Researcher: The target is the bacteriocin immunity protein of Enterococcus cecorum: MHVHEVKNYIHQLYNLLIKRKNESTAIYDITDCLFQVYQKVELVKNPEMMISALSNYIYVVSLNGRVQYSKEEANIISKIAQSGNAAGLNVKYRSDYTDKSQFYSFIERIPYREQKR

The starting antibody Fv, numbered sequentially along each chain, is: VH: DVQLQESGPSLVKPSQTLSLTCSVTGDSITRSRWSWIRKFPGNRLEYMGYVMSGGSTNYNPSLKSRISITRDTSKNQYYLDLNSVTTEDTATYYCANTYRDYWGQGTLVTVSA VL: DIVLTQSPATLSVTPGNSVSLSCRASQSVDDFLHWYQQKSHESPRLLIKFADELASGIPSRFSGSGSGTDFTLSINSVETEDFGMYFCQQIDMLSYTFGGGTKLEIK

Folding the sequences together gives this model.
């Protein structure tokens, strides 16, 4: 799938999630990662692997947070997942799909909810 | 009730870094989104950027090379650093949560030799 | 990038009359547009969310309409407390921009 098409799905999902009135920590974490992947997906060597990791992150964080999606949100999530399926066999297996570090380079400061200056 | 208060210098010299603090009471900065916005002479507003609940930042592209927004969650404070300022950065700076319509009173920062 | 053009730049009105303020976007922003009021020496105050949702605590004489590129803020029976600056803001993920503002002043 074309990277610009996937970026459009990420953009749509982000915008839908930020309109929610009663946001959970799961939604905050998901929108955080949607934005990071949106900024980086054209810059990485293997964008399909990054999209696969994003899809797994959304799924597990949503499950743990008991997030219920609208039909429109679920459809977009499914399209993101389909975009990453081609990379599924080539994705390095990770022990923690909820680890944000997978979306950051080695030298970047990883933004966690608890921070000190 | 939620209160936001800007603090920092009112005068900064060109080429230096403008640094401001927003102190938040009545809500946690680990929830929602927390922004910096400035108002120039002549009443033009500019959205500078924000920090999200999870800690990620989003910056206005026109400022991206010069701006940093950080926070200290133990103090419930977030910060603006704007590098390499010029007289064109003279403005009233607001910290805000525009999703919930919380605003500080604003602080005038003048950039002058 | 998306440009928000507000018109008119200044609008003079006698209290009790109704007015409409325009905001035009250079590209579609769907309904991701907010309206703010700012009076002299005050912080901005949210009036309308997402083109047409009245913000909490805002009098019902304020209303918003539009979608895509053309947006309108309406004030029915303007009161003396309504004079000041009005800004539209695009809130899309990619960037946030403000319009140049409309000054509402007493005629």
């Amino acid at each position: 799938m074309h990277v610009h098409e996937v970026k459009n799905y990420i953009h749509q999902l982000y915008n839908l999630l930020i309109k929610r009135k009663n946001e959970s920590t799961a939604i905050y974490d998901i929108t955080d990662c949607l934005f990071q992947v949106y900024q980086k997906v054209e810059l990485v060597k293997n964008p399909e692997m990054m999209i696969s990791a994003l899809s797994n992150y959304i799924y597990v964080v949503s499950l743990n947070g008991r997030v219920q999606y609208s039909k429109e949100e679920a459809n977009i999530i499914s399209k993101i997942a389909q975009s990453g399926n081609a990379a599924g066999l080539n994705v390095k297996y990770r022990s923690d799909y909820t680890d944000k570090s997978q979306f950051y380079s080695f030298i970047e400061r990883i933004p966690y909810r608890e921070q000190k200056r | 009730d939620v209160q936001l208060q800007e603090s920092g210098p009112s005068l900064v010299k060109p080429s230096q870094t403008l640094s401001l603090t927003c102190s938040v009471t009545g809500d946690s900065i680990t929830r929602s989104r927390w922004s910096w916005i400035r108002k120039f002479p002549g009443n033009r507003l500019e959205y500078m950027g924000y920090v999200m609940s999870g800690g990620s930042t989003n910056y206005n592209p026109s400022l991206k090379s010069r701006i940093s927004i950080t926070r200290d969650t133990s103090k419930n404070q977030y910060y603006l650093d704007l590098n390499s300022v010029t007289t064109e950065d003279t403005a009233t700076y607001y910290c805000a949560n525009t999703y919930r319509d919380y605003w500080g009173q604003g602080t005038l920062v003048t950039v002058s030799a | 990038d998306i440009v928000l053009t507000q018109s008119p730049a200044t609008l003079s009105v006698t209290p009790g009359n109704s007015v409409s303020l325009s905001c035009r976007a250079s590209q579609s922003v769907d309904d991701f547009l907010h309206w703010y009021q700012q009076k002299s020496h005050e912080s901005p105050r949210l009036l309308i969310k997402f083109a047409d949702e009245l913000a909490s605590g805002i009098p019902s004489r304020f209303s918003g309409s539009g979608s895509g590129t053309d947006f309108t803020l309406s004030i029915n029976s303007v009161e003396t407390e309504d004079f000041g600056m009005y800004f539209c803001q695009q809130i899309d993920m990619l960037s946030y921009t403000f319009g140049g503002g409309t000054k509402l002043e007493i005629k």

Modeller: Every structure and binding effect here is a computed estimate, not a measurement.

Researcher: Suppose heavy Gly54Leu, light Phe32Tyr and light Leu94Phe are introduced. What happens to binding?

Modeller: It is predicted to improve, and this design becomes the template. Heavy Leu54 trades glycine's backbone hydrogen bond to target Lys100 for one to Asp32, and rests against both residues and Asp29. Light Tyr32 adds a hydrogen bond to the target's Asn15 backbone, while light Phe94 keeps leucine's contacts with target His11 and Tyr38. Any of the three could contribute.

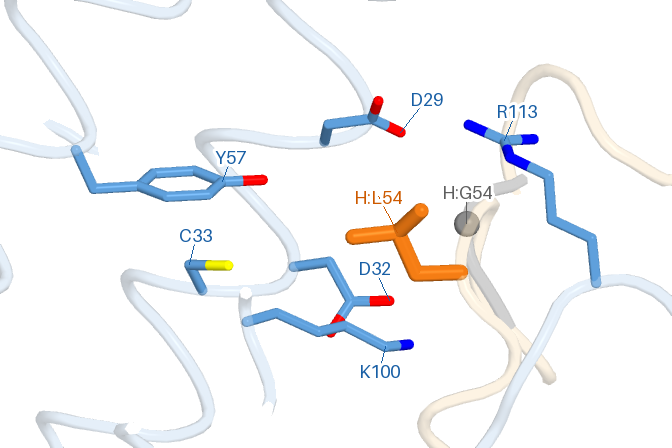
Heavy Gly54Leu, old in gray and new in orange, with target residues including Asp29, Asp32 and Lys100 in blue. Throughout, dashed lines are the polar contacts of just the one model drawn; the text counts only contacts that most of the models share.

Researcher: Could light Met93Gly with light Phe94Leu give a tighter hold?

Modeller: No, the predicted hold is far looser. Light Met93 lies against target Ile10, His11, Tyr14, Phe35 and Tyr38. Glycine presumably leaves this largely aromatic patch uncovered, and leucine offers less surface than phenylalanine, but the variant cannot be placed reliably.

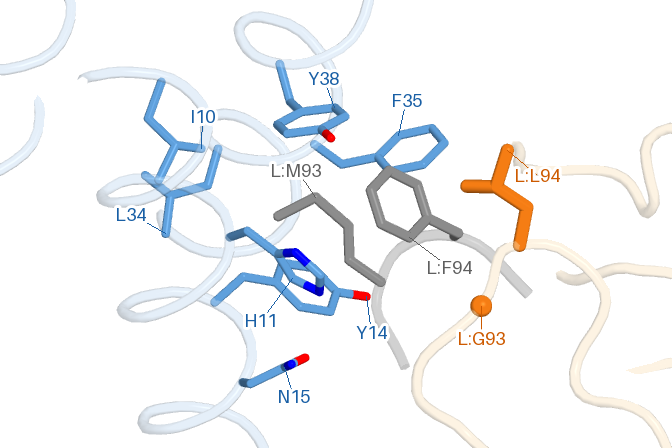
Light Met93Gly and Phe94Leu, laid onto the template's pose, near target His11, Tyr14, Phe35 and Tyr38.

Researcher: Is combining heavy Thr98Met, light Tyr32Phe and light Phe94Leu harmful or helpful?

Modeller: Very harmful, by prediction. Light Phe32 lacks the hydroxyl for bonding to target Asn15, and light Leu94 keeps target Tyr38 but loses His11. Heavy 98 makes no lasting contact either way, so its part is unclear.

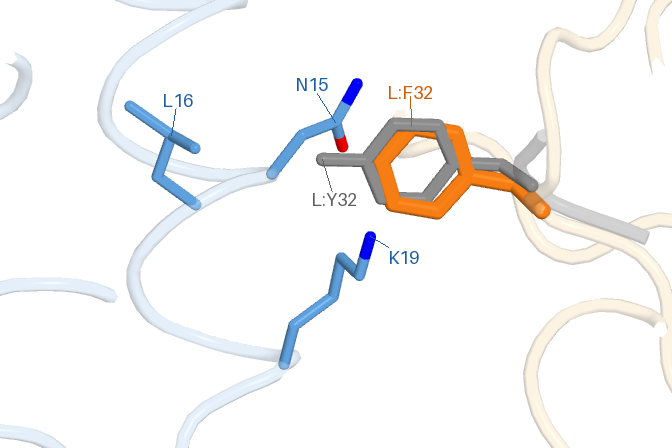
Light Tyr32Phe beside target Asn15, Leu16 and Lys19.

Researcher: Explain what light Met93Phe does to binding.

Modeller: It impairs predicted binding. Methionine spans the aromatic patch, whereas phenylalanine meets only target His11, and the backbone bond to Asn15 goes. The rigid ring may fit poorly in this template.

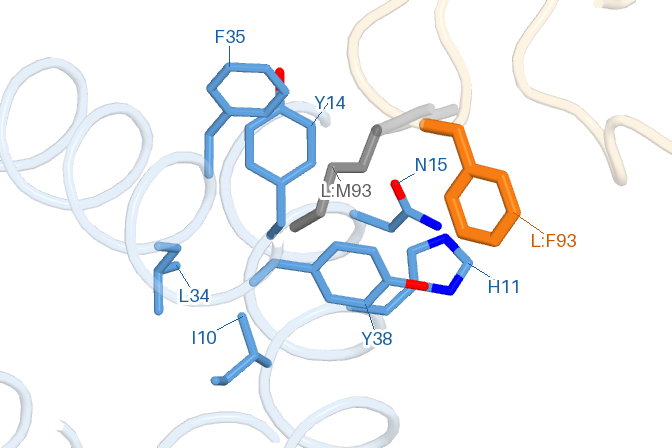
Light Met93Phe with target His11, Tyr14, Phe35 and Tyr38.

Researcher: Would heavy Leu54Glu with heavy Arg100Gln make a stronger or weaker candidate?

Modeller: Weaker, the predictions suggest. Heavy Glu54 gains a salt bridge to target Lys100 but puts negative charge beside Asp29 and Asp32, where leucine packs, so repulsion may outweigh the gain. Heavy Gln100 also loses arginine's glancing contact with target Tyr28.

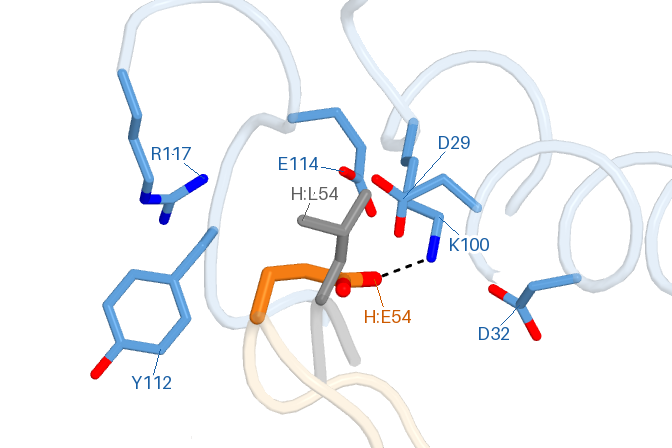
Heavy Leu54Glu, with the template laid onto the new pose, near target Asp29, Asp32 and Lys100.

Researcher: Suppose the heavy chain takes Tyr50Trp, Leu54Asn and Gly55Phe. What happens?

Modeller: Predicted binding changes little, so the template stays. The pose shifts: heavy Trp50 meets target Phe35 instead of bonding to Tyr14, heavy Asn54 loses leucine's contacts, and the heavy Phe55 backbone bonds to target Gln36. Gains and losses may cancel.

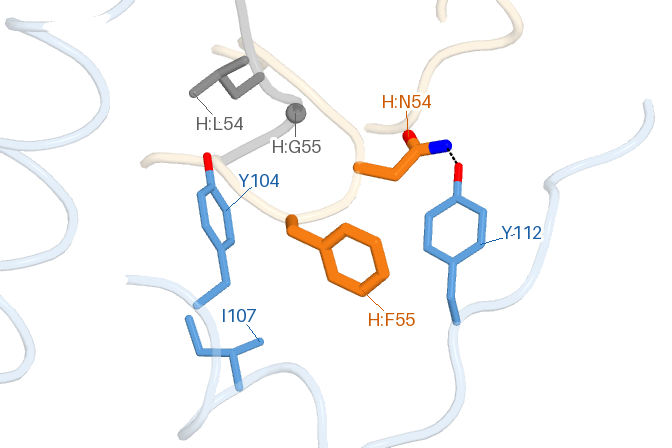
Heavy Leu54Asn and Gly55Phe, with the template laid onto the new pose, near target Tyr104, Ile107 and Tyr112.

Researcher: Could heavy Arg31Ser with light Tyr32Phe tighten the hold?

Modeller: No, the modelled hold loosens. Heavy Ser31 only grazes target Tyr28, which the longer arginine leans on. Light Phe32 adds contact with target Ile18, but both it and light Met93 lose hydrogen bonds to target Asn15. Either edit could be responsible.

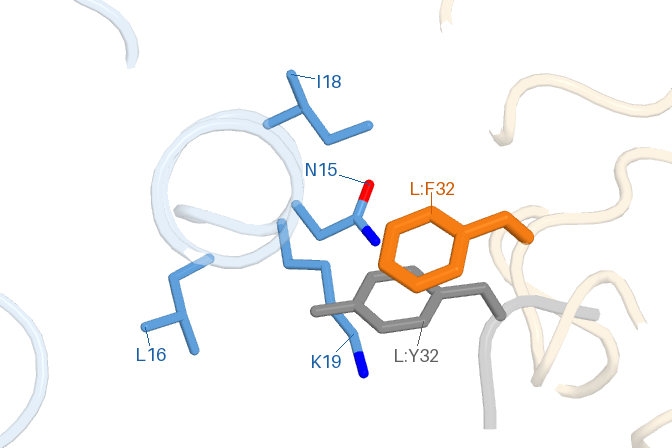
Light Tyr32Phe with target Asn15, Ile18 and Lys19.

Researcher: Is heavy Leu54Val harmful or helpful to the complex?

Modeller: Harmful, as modelled. Valine touches target Arg113 in place of Asp29, Asp32 and Lys100, and the backbone bond to Asp32 disappears. Both side chains are hydrophobic, so leucine's reach and shape probably matter.

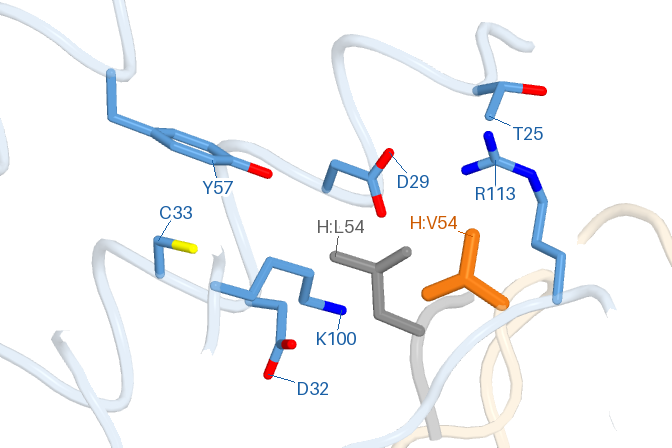
Heavy Leu54Val among target Asp29, Asp32, Lys100 and Arg113.

Researcher: Explain what heavy Tyr50Val with light Met93Phe does.

Modeller: The pair enhances predicted binding and enters the template. Heavy Val50 gives up tyrosine's hydrogen bond to target Tyr14, yet light Phe93 now covers target His11, Tyr14, Phe35 and Tyr38. Since the light edit alone hurts, valine makes the difference here, perhaps by leaving the ring room to settle.

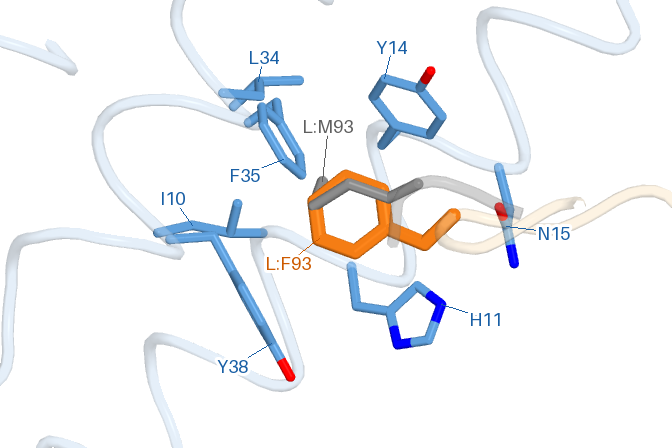
Light Met93Phe beside target His11, Tyr14, Phe35 and Tyr38.

Researcher: Would heavy Leu54Gly with light Phe93Met be a stronger or weaker candidate?

Modeller: Weaker, by prediction. Light Met93 reaches the same target residues as phenylalanine. Heavy Gly54 makes backbone bonds to target Lys100 and Arg113 but abandons Asp29 and Asp32, and heavy Ser53 loses its bonds to that helix's backbone. This points toward the glycine, though the edits come together.

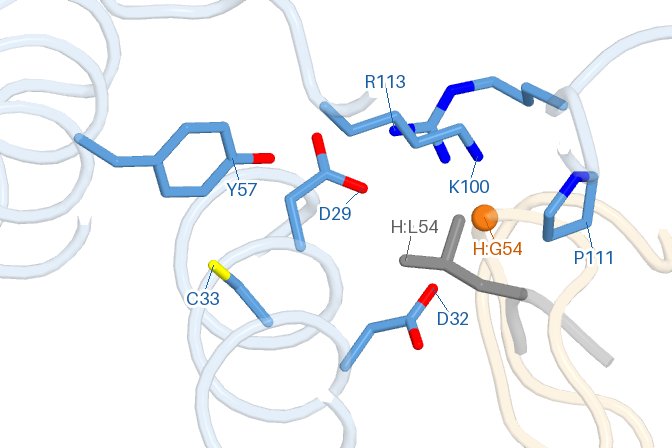
Heavy Leu54Gly with target Asp29, Asp32, Lys100 and Arg113.

Researcher: Suppose heavy Arg31Gln, heavy Ser53Arg and light Phe93Val go in. What follows?

Modeller: Binding is expected to weaken greatly. Heavy Arg53 forms a salt bridge with target Asp29 but loses serine's bonds to the Tyr28 and Asp29 backbone, and the pose moves. Light Val93 nearly leaves the aromatic patch, perhaps being too short. Heavy 31 stays marginal.

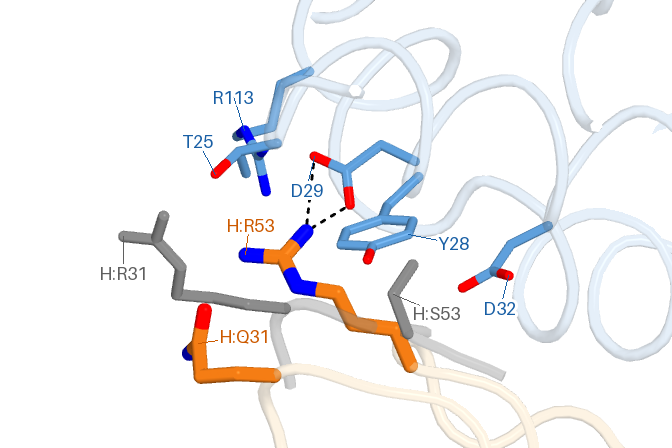
Heavy Ser53Arg and Arg31Gln near target Tyr28, Asp29 and Asp32.

Researcher: Could light Asp92Gln give a tighter hold?

Modeller: Yes, the computed hold is tighter, and this becomes the template. Aspartate hydrogen-bonds to target His11 and Asn15; the longer, neutral glutamine engages both through its backbone and Asn15 through its side chain too. Light Phe94 gains target Tyr14 and Phe35 as light Phe93 withdraws from the patch, so the benefit may partly reflect the loop resettling.

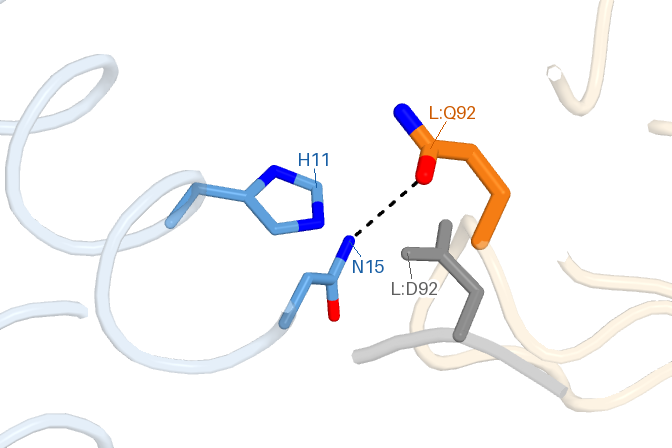
Light Asp92Gln with target His11 and Asn15.

Researcher: Are heavy Arg31Leu, Ser32Val and Ser56Asn together harmful or helpful?

Modeller: Very harmful in the predictions. Heavy Asn56 loses serine's hydrogen bonds to target Asp32, and heavy Leu31 leaves target Tyr28 for Lys116, although heavy Val32 stays against that tyrosine. Heavy Ser53 also loses target Tyr28 and Asp29. New polar contacts elsewhere apparently fail to compensate.

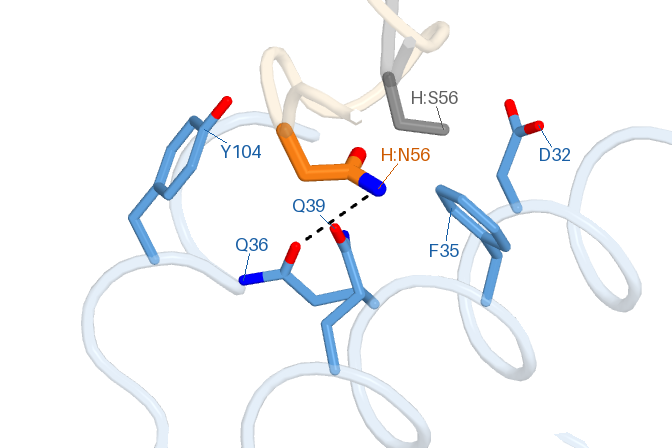
Heavy Ser56Asn near target Asp32, Phe35 and Gln36.

Researcher: Explain what heavy Arg31Lys, Arg33Ser and Asn58Pro do.

Modeller: They impair modelled binding. Both arginines lie against target Tyr28, which their replacements merely brush, and heavy Ser33 loses the hydrogen bond to target Thr31. Heavy Pro58 retains contact with target Phe35. Losing arginine's long, flat-ended side chain plausibly matters, but no edit is isolated.

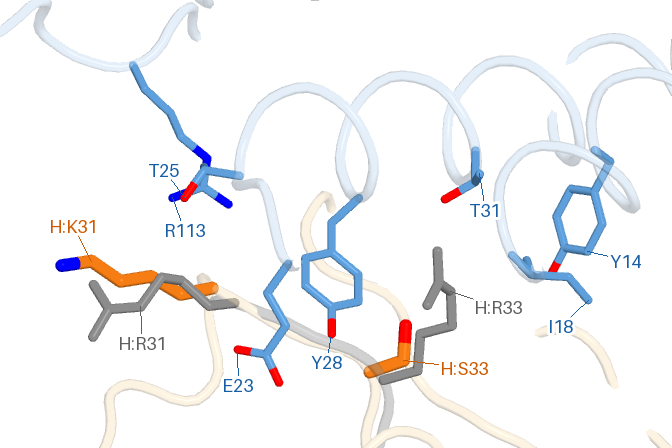
Heavy Arg33Ser and Arg31Lys near target Tyr28 and Thr31.

Researcher: Would heavy Gly55Gln with light Phe93Leu be stronger or weaker?

Modeller: Far weaker, as predicted. Heavy Gln55 loses glycine's backbone bond to target Asp32 and only skims Tyr104, Ile110 and Tyr112, while heavy Ser53 loses bonds to target Tyr28 and Asp29. Light Leu93 makes firmer contact with target His11 than phenylalanine does. Glycine may suit the loop in this pose, though either edit could contribute.

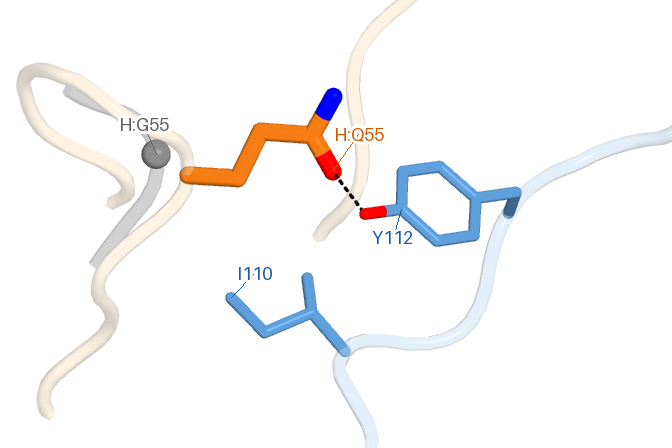
Heavy Gly55Gln, with the template laid onto the new pose, near target Ile110 and Tyr112.

Researcher: Which design is best overall?

Modeller: The template carrying heavy Tyr50Val and Gly54Leu with light Phe32Tyr, Asp92Gln, Met93Phe and Leu94Phe. It is predicted to bind far better than the start, with a confidently modelled interface.

Its sequence is: VH: DVQLQESGPSLVKPSQTLSLTCSVTGDSITRSRWSWIRKFPGNRLEYMGVVMSLGSTNYNPSLKSRISITRDTSKNQYYLDLNSVTTEDTATYYCANTYRDYWGQGTLVTVSA VL: DIVLTQSPATLSVTPGNSVSLSCRASQSVDDYLHWYQQKSHESPRLLIKFADELASGIPSRFSGSGSGTDFTLSINSVETEDFGMYFCQQIQFFSYTFGGGTKLEIK

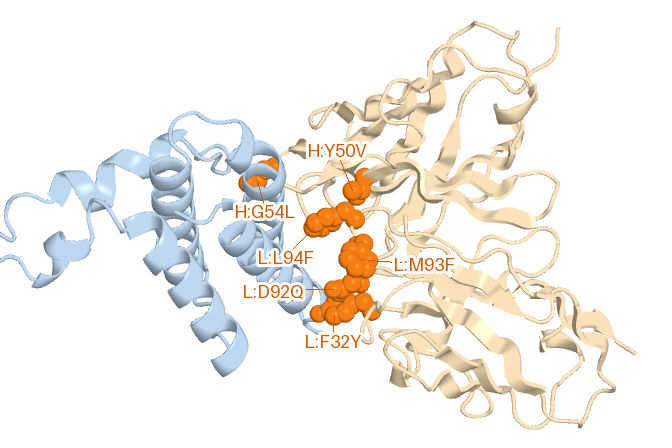
The final complex, target pale blue and binder pale orange, with side chains that differ from the start as orange spheres.

Researcher: What does this target want from a binder?

Modeller: The predictions favor a heavy chain that follows the target helix from Tyr28 to Gln36. That means small hydrogen-bonding residues at heavy 53, 55 and 56, leucine at heavy 54, and arginines at heavy 31 and 33 against target Tyr28.

On the light chain, they favor tyrosine at 32 and glutamine at 92 for bonding to target Asn15, and phenylalanine at light 94 over target His11, Tyr14, Phe35 and Tyr38. Light Phe93 is favored when paired with the small heavy Val50.

They disfavor valine at heavy 54 and, on evidence from combined edits, glycine or negative charge there, larger replacements for heavy Ser53 and Ser56, small residues at light 93, and removing the light Tyr32 hydroxyl. Bulk at heavy 55 appears only in designs that at best break even.